The target is a DUF5753 domain-containing protein from Streptomonospora, possibly just one domain of it.

Target sequence: MLPVTHLFGHIMALLHATPDAVIAVSDDGTVRICPRSEVAAGEHAVYSRDRMLSEGLVFTPAALEALAARITAKLSDWELVA

Starting nanobody, numbered sequentially along the chain: QVQLVESGGGLVQPGGSLRLSCAASGSIADYSFMGWYRQAPGKQRELVAHISSDGITLYADSVKGRFTISRDNAKNTVYLQMNSLKPEDTAVYYCNENSVHYTGPSRSHIDVTESWGQGTQVTVSS

Backbone model:
């Protein structure tokens, strides 16, 4: 299971990514940011820059915590942390 | 790869002030976020404030108006000025640094690495 604070760093870094960027998580829990088209077969796109902007994410600790919890729940549903 | 050295914690009376410092050294990326988390006994670690290398700040609602984060990029050092301290501010304060590494074609890939300080105790008590 990924630490919530580690996800904060990636969520914040997404602001400075290309418009088509996503947060991609590998089966082993490795996290990176890349264009959606470059997500590898063993990775899952769990959040995107375009979704962040369309949702109007307010950069507060509460909003980051809520988003990180949502991402962690998606990872559990996908059984990425085996 | 980034080492963090914290200072400035201590014991202070309610209404008092403290200034925390966190100096980063090592392989620091051109773009990074530095800041402070805190953890009180029996509670989860929470983000207090952070500042990016281009000056964007973020504060927890509980500290807005009382705490000010600032960054000296020449020294790779972040300061947290804590004013009007309250007993509920009592916690271990941890410095945190996230380095943003651009790779791949047209720097379209981002890897984020994370580093933590050892923590410094802040105690607000009569």
């Amino acid at each position: 299971m990924l630490p919530v604070t580690h996800l904060f760093g990636h969520i914040m870094a997404l602001l400075h990514a290309t418009p088509d960027a996503v947060i991609a998580v590998s089966d082993d829990g490795t996290v990176r940011i890349c264009p959606r088209s470059e997500v590898a077969a063993g990775e899952h796109a769990v959040y995107s820059r375009d979704r962040m902007l369309s949702e109007g994410l307010v950069f507060t600790p509460a909003a980051l915590e809520a988003l990180a919890a949502r991402i962690t729940a998606k990872l559990s549903d996908w059984e990425l942390v085996a | 790869q980034v080492q963090l050295v914290e200072s400035g914690g201590g014991l202070v009376q309610p209404g008092g002030s403290l200034r925390l410092s966190c100096a980063a050294s090592g392989s620091i990326a051109d773009y990074s976020f530095m800041g402070w988390y805190r953890q009180a006994p029996g509670k989860q670690r929470e983000l207090v404030a952070h500042i990016s290398s281009d000056g964007i700040t973020l504060y927890a609602d509980s500290v807005k108006g009382r705490f000010t984060i600032s960054r000296d990029n020449a020294k790779n050092t972040v300061y947290l000025q804590m004013n009007s301290l309250k007993p509920e501010d009592t916690a271990v304060y941890y410095c945190n640094e996230n380095s943003v590494h651009y790779t791949g074609p047209s720097r379209s890939h981002i890897d984020v690495t994370e580093s933590w300080g050892q923590g410094t105790q802040v105690t607000v008590s009569s």

Every structure and every verdict on binding here is a computed prediction, not a measurement.

## Mutant 1: S52M

We begin in the binder's CDR2, where S52 makes no steady contact with the target. If S52M is made, the binder is predicted to bind better. The methionine reaches the target's M12, on a helix, and F59, in a loop. A longer, nonpolar side chain probably covers a hydrophobic patch that serine leaves open. This mutant becomes the running best.

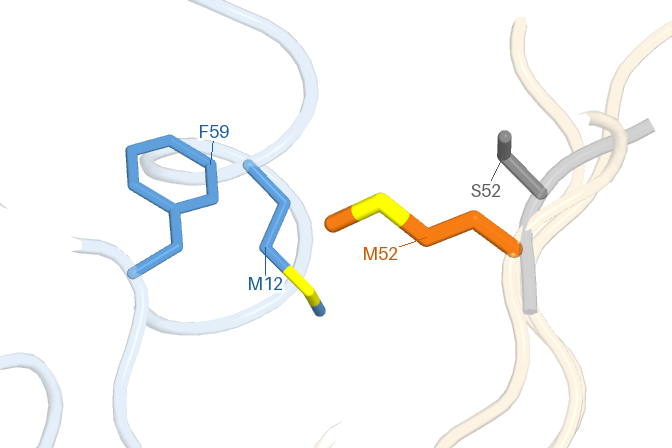
S52M beside the target's M12 and F59, with the old side chain gray, the new one orange and target residues blue. In every panel, a dashed line is a polar contact in that particular model; some don't hold up in repeat predictions, and the text doesn't count them.

## Mutant 2: S108R

Now to CDR3, where S108 rests against P35 on a target strand. Predicted affinity for the S108R variant goes up. Arginine keeps that contact, touches the target's T18 and forms a salt bridge with its E38. The broader contact may be what helps, though we cannot say how much comes from the charge. We carry S108R forward.

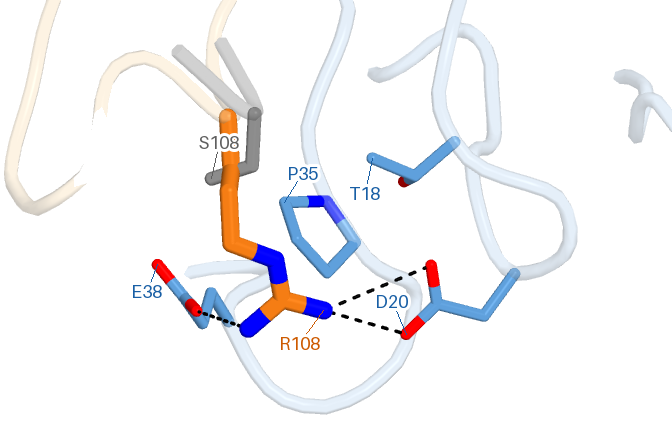
S108R with the target's T18, D20, P35 and E38.

## Mutant 3: H109R

Next door, the binder's H109 hydrogen-bonds to the target's R32 and E38 and lies against C34. H109R is likely a major setback. This arginine also pairs with E38, but it brings a positive charge close to R32, and the binder's E114 loses contact with the target's T5. Repulsion plausibly outweighs the salt bridge. We keep histidine.

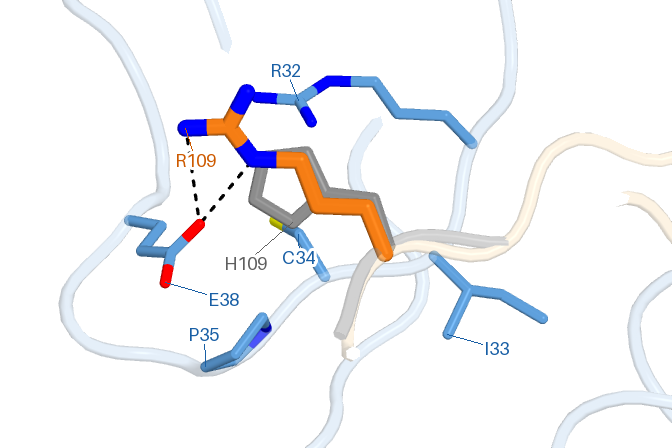
H109R with the target's R32, I33, C34, P35 and E38.

## Mutant 4: N98Y

Earlier in CDR3, N98 only grazes the target's G9. Incorporating N98Y is expected to boost affinity. Tyrosine lies across the target's T5, G9 and M12 and hydrogen-bonds to the backbone of T5. Glycine has no side chain, so the ring probably fills an open space on the helix.

Other binder residues adjust: Y102 and E114 gain hydrogen bonds to the target's H16 backbone and H6, respectively, while Y31 loses its bond to H16 and E114 stops packing against T5. N98Y joins the running best.

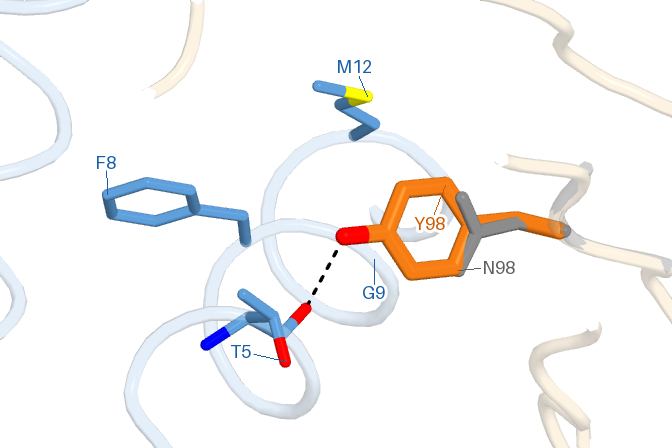
N98Y with the target's T5, F8, G9 and M12.

## Mutant 5: R108A

The binder's R108 touches the target's T18 and P35 and pairs with E38. If R108A is made, the binder is predicted to bind about equally well. Alanine sits against the target's A21 and P35, and its backbone hydrogen-bonds to that of C34. Elsewhere, the binder's V100 gains a contact, Y102 loses its hydrogen bond and H109 trades partners.

So the salt bridge looks dispensable, perhaps because closer backbone pairing compensates. Arginine stays.

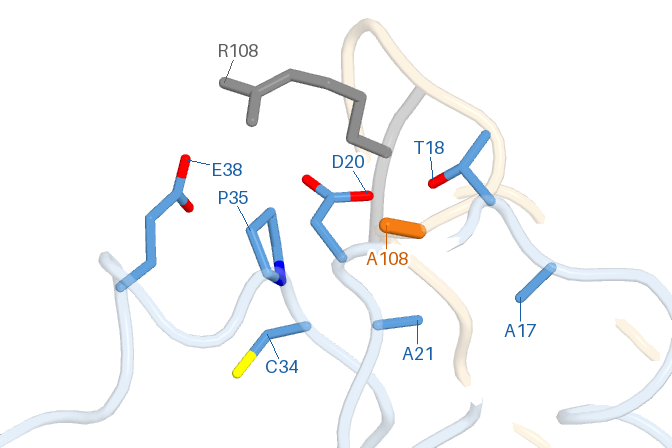
R108A with the target's A17, T18, D20, A21, C34, P35 and E38.

## Mutant 6: M52L and Y59L

Here are two CDR2 mutations together. M52 contacts the target's M12 and F59, while the binder's Y59 just brushes the target's P61. Predicted affinity for the M52L and Y59L variant stays about the same. Each leucine repeats its predecessor's contacts, which suggests that either nonpolar side chain can serve at 52 and that 59 is peripheral. Neither mutation is kept.

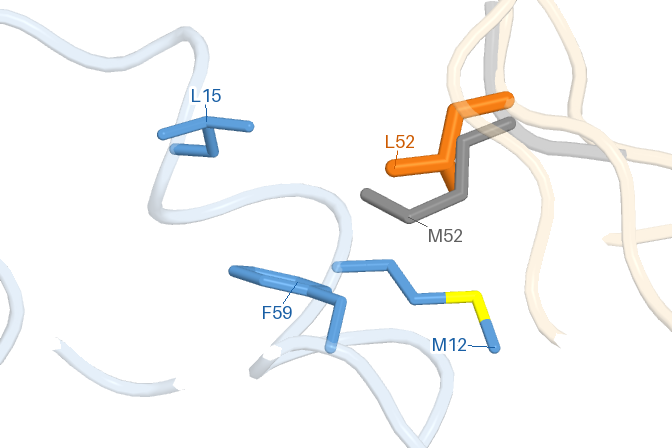
M52L with the target's M12, L15 and F59.

## Mutant 7: F33W

In CDR1, F33 sits against M12, A13 and H16 of the target helix. F33W is likely a setback. Tryptophan keeps M12 but gives up the other two for the target's F59. The binder's M52 shifts from M12 to H16, V100 picks up A13, and E114 loses its bond to the target's H6. The larger ring seems to disturb a well-fitted cluster, so we keep phenylalanine.

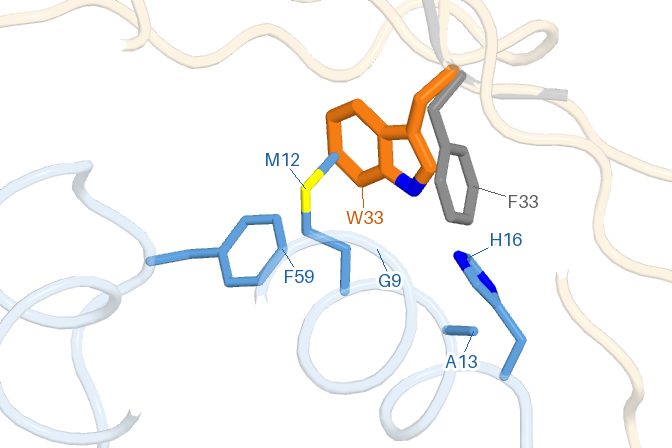
F33W with the target's G9, M12, A13, H16 and F59.

## Mutant 8: R108E

Back to the binder's R108, with its contacts to the target's T18 and P35 and its salt bridge to E38. Incorporating R108E is expected to reduce affinity sharply. Glutamate still touches P35, but now two negative charges sit close together, and the binder's Y102 and H109 each lose a hydrogen bond. Since alanine is tolerated, repulsion from E38 is a better explanation than the missing salt bridge. The running best stands.

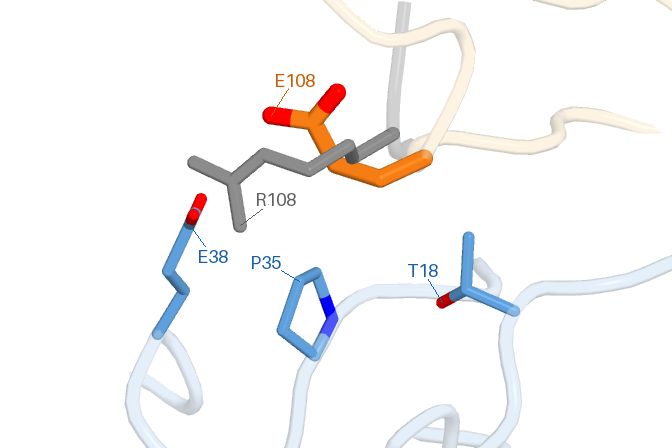
R108E with the target's T18, P35 and E38.

## Mutant 9: Y102N

Y102, in CDR3, hydrogen-bonds to the backbone of the target's H16. If Y102N is made, the binder is predicted to bind about as well as before. Asparagine makes no lasting contact, while the binder's V100 gains one with the target's A13. Either the hydrogen bond is worth little or the new packing offsets its loss. We retain tyrosine.

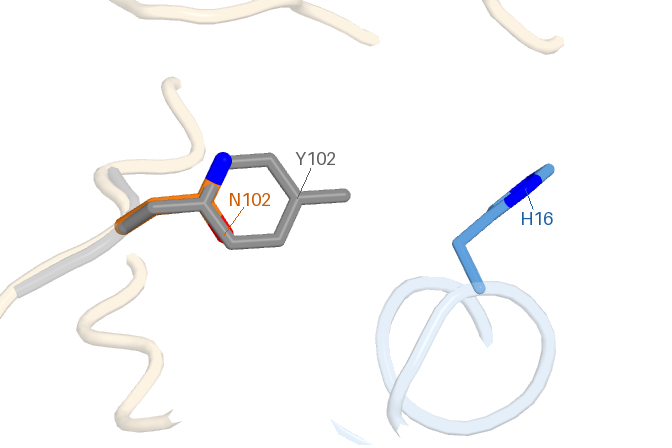
Y102N with the target's H16.

## Mutant 10: V112Y

Further along CDR3, V112 nestles against G9 and H10 of the target helix. Predicted affinity for the V112Y variant goes down steeply. The mutant cannot be placed on the target with confidence, so we have no new contacts to read. A reasonable guess is that tyrosine is too big for the space that valine occupies. Valine stays.

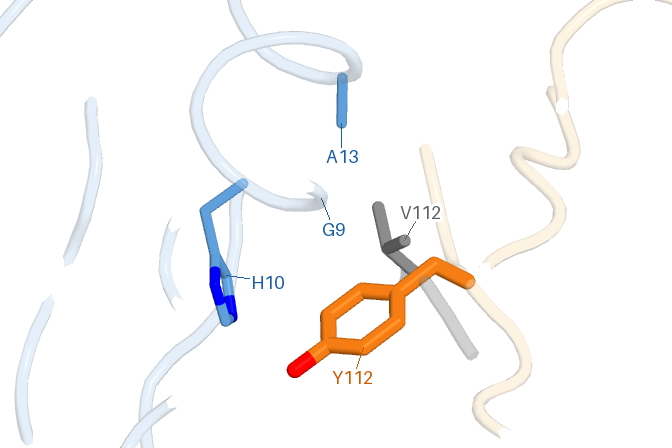
V112Y with the target's G9, H10 and A13.

## Mutant 11: Y98F and H109R

The binder's Y98 covers the target's T5, G9 and M12 and bonds to the T5 backbone. Its H109 bonds to the target's R32 and E38 and touches C34. Combining Y98F with H109R is likely a serious setback.

Phenylalanine preserves the packing but lacks the hydrogen-bonding hydroxyl. Arginine again pairs with E38 while approaching R32, and the binder's E114 loses its bonds to the target's T5 and H6. H109R fares badly on its own, so this tells us little about the hydroxyl's value. We take neither mutation.

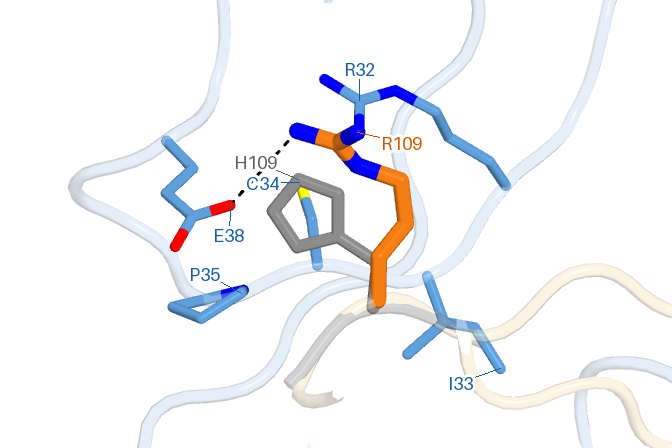
H109R in the double mutant, with the target's R32, I33, C34, P35 and E38.

## Mutant 12: F33K

We return to the binder's F33, whose ring contacts the target's M12, A13 and H16. Incorporating F33K is expected to reduce affinity greatly. No reliable binding arrangement emerges. Presumably a flexible, charged lysine is a poor substitute for a flat ring on this largely nonpolar surface. F33 remains.

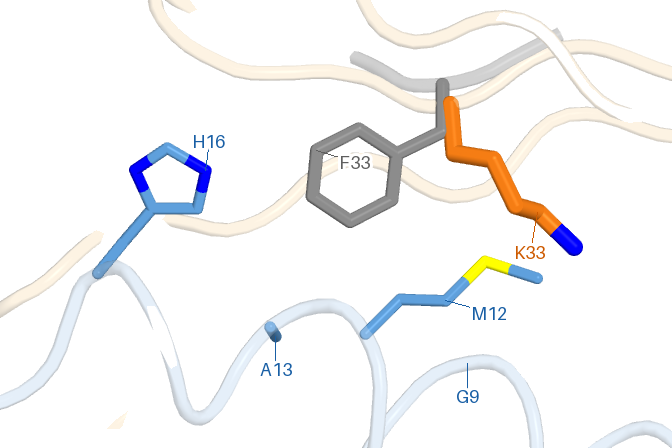
F33K laid onto the earlier design's pose, with the target's G9, M12, A13 and H16.

## Mutant 13: I110Y

I110, in CDR3, touches the target's A17 and I33 and pairs with I33 backbone to backbone. If I110Y is made, the binder is predicted to bind worse. Tyrosine keeps all of that and adds a hydrogen bond to the target's T18 backbone. However, the binder's Y102 and E114 lose their bonds to the target's H16 and H6. The local contacts do not explain the drop, though the extra bulk may shift the binder. We keep isoleucine.

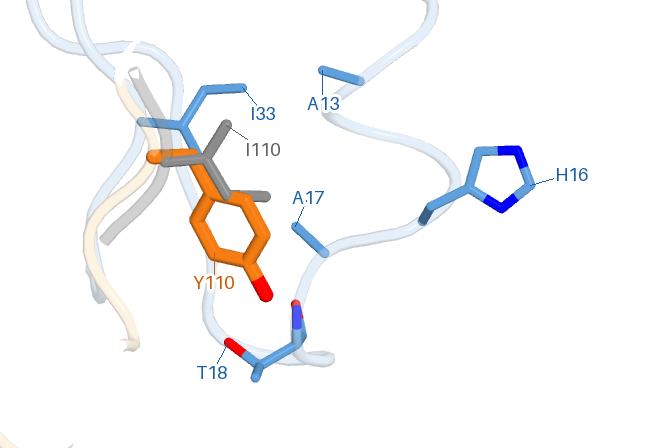
I110Y with the target's A13, H16, A17, T18 and I33.

## Mutant 14: Y31I and D111T

Y31, in CDR1, leans on the target's H16, and D111, in CDR3, only skims the target's R32. Predicted affinity for the Y31I and D111T variant goes up. Isoleucine keeps the H16 contact, and threonine lightly touches the target's H10, V31 and R32. The binder's V112 also gains a backbone hydrogen bond to H10. CDR3 may be settling more closely, but we cannot credit either mutation separately. Both enter the running best.

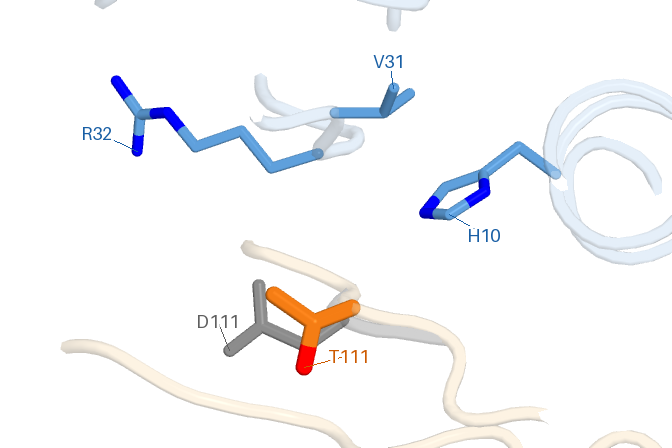
D111T with the target's H10, V31 and R32.

## Mutant 15: S53L and T111I

S53, in CDR2, both touches and hydrogen-bonds to the target's H16, while the binder's T111 brushes the target's H10, V31 and R32. Combining S53L with T111I is likely a wash. Leucine stays against H16 without the hydrogen bond, and isoleucine makes only glancing contact with H10 and R32. Both positions seem forgiving, although opposite effects could be cancelling. The running best is unchanged.

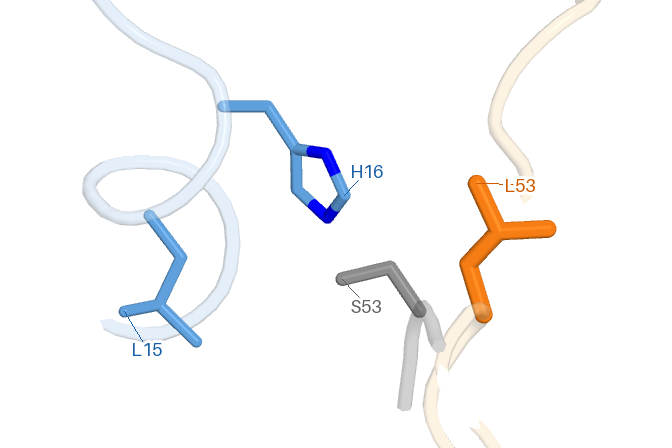
S53L with the target's L15 and H16.

## Mutant 16: H109T

The binder's H109 still bonds to the target's R32 and E38 and lies against C34. Incorporating H109T is not expected to alter affinity much. Threonine simply rests on R32, and the binder's S53 loses its packing against the target's H16. Histidine's hydrogen bonds therefore look optional, and arginine's trouble here more plausibly comes from its charge or size. We stay with histidine.

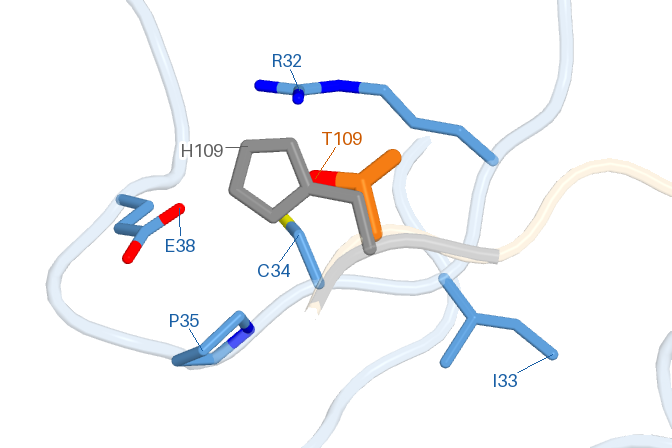
H109T with the target's R32, I33, C34, P35 and E38.

## Mutant 17: S53T and I110N

The binder's S53 bonds to the target's H16. Its I110 now contacts the target's H16, A17 and I33, with the backbone paired to I33. If S53T and I110N are made, the binder is predicted to bind far worse.

Threonine has no steady partner, and asparagine holds on to I33 alone. The binder's M52 comes away from the target's F59, and Y102 and V112 lose their hydrogen bonds. I suspect the polar asparagine, which replaces a hydrophobic link between helix and strand, but S53T may share the blame. Neither is kept.

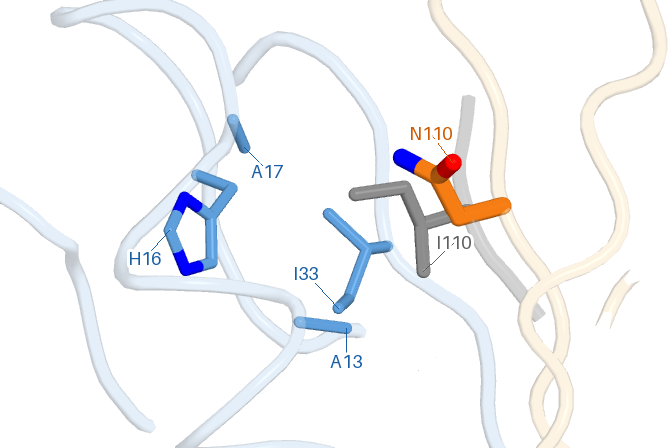
I110N with the target's A13, H16, A17 and I33.

## Mutant 18: T111R

The binder's T111 has only faint contacts with the target's H10, V31 and R32. Predicted affinity for the T111R variant stays roughly the same. Arginine lies against R32 with no evident penalty. Perhaps this position, unlike 109, leaves room for the charged tip to point toward water. Threonine stays.

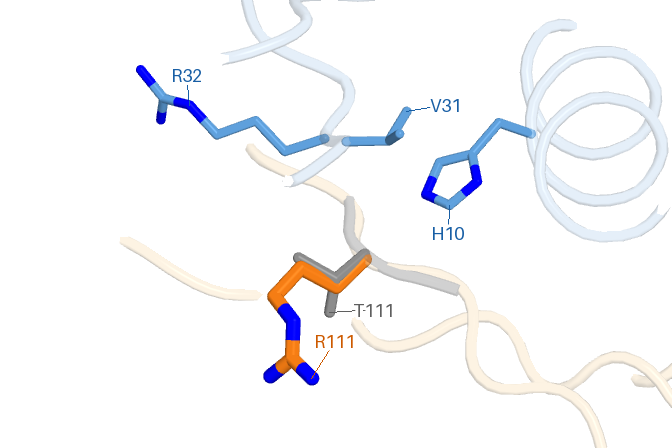
T111R with the target's H10, V31 and R32.

## Mutant 19: V112P

The binder's V112 fits against the target's G9 and H10, and its backbone hydrogen-bonds to H10. V112P is likely a large setback. Proline still touches H10 but loses both G9 and the hydrogen bond. Although the binder's H109 gains packing on the target's E38, M52 and S53 part from the target's F59 and H16, respectively. Proline has no backbone NH and stiffens the chain, so it probably spoils a close fit. We keep valine.

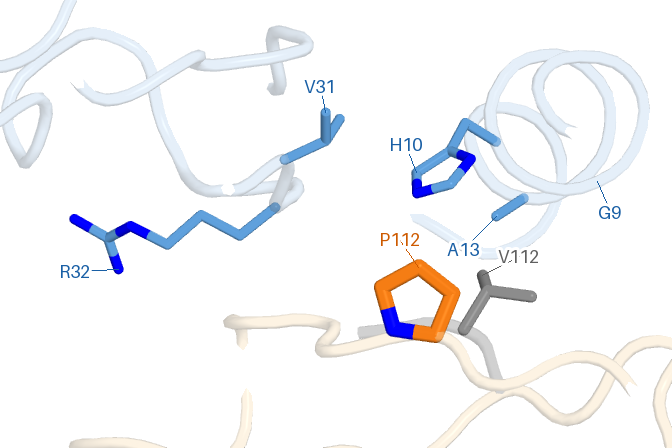
V112P with the target's G9, H10, A13, V31 and R32.

## What the predictions favor

The best design overall is mutant 14, carrying Y31I, S52M, N98Y, S108R and D111T. It is predicted to bind far better than the starting nanobody, and its modelled interface is a confident one.

Final sequence: QVQLVESGGGLVQPGGSLRLSCAASGSIADISFMGWYRQAPGKQRELVAHIMSDGITLYADSVKGRFTISRDNAKNTVYLQMNSLKPEDTAVYYCNEYSVHYTGPSRRHITVTESWGQGTQVTVSS

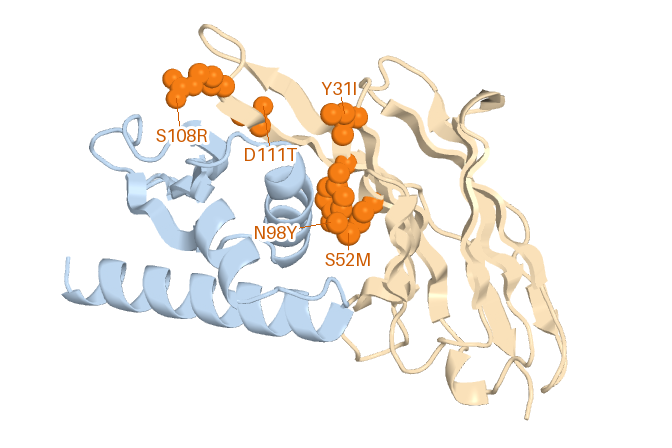
The final complex, with the target pale blue, the binder pale orange and the side chains that differ from the start as orange spheres.

The predictions favor a binder that covers the target helix from T5 to H16 with well-sized, mostly nonpolar side chains. That means phenylalanine at 33, methionine or probably leucine at 52 to span the target's M12 and F59, tyrosine at 98 over G9, and a compact valine at 112. Framework residues Y37, L47 and W116, along with H50 and L58 in CDR2, complete the modelled surface, though none is varied here.

Along the target's strand, the predictions favor isoleucine at binder position 110, paired through its backbone with I33. Nearby there is more freedom: arginine or alanine at 108, histidine or threonine at 109, and several choices at 111. Individual side-chain hydrogen bonds, such as those of the binder's Y102 and H109, appear replaceable.

What they disfavor is extra bulk at 33, 110 or 112, lysine at 33, proline at 112 and probably asparagine at 110. They also warn against two pairings of like charges: glutamate at 108 beside the target's E38, and arginine at 109 beside its R32.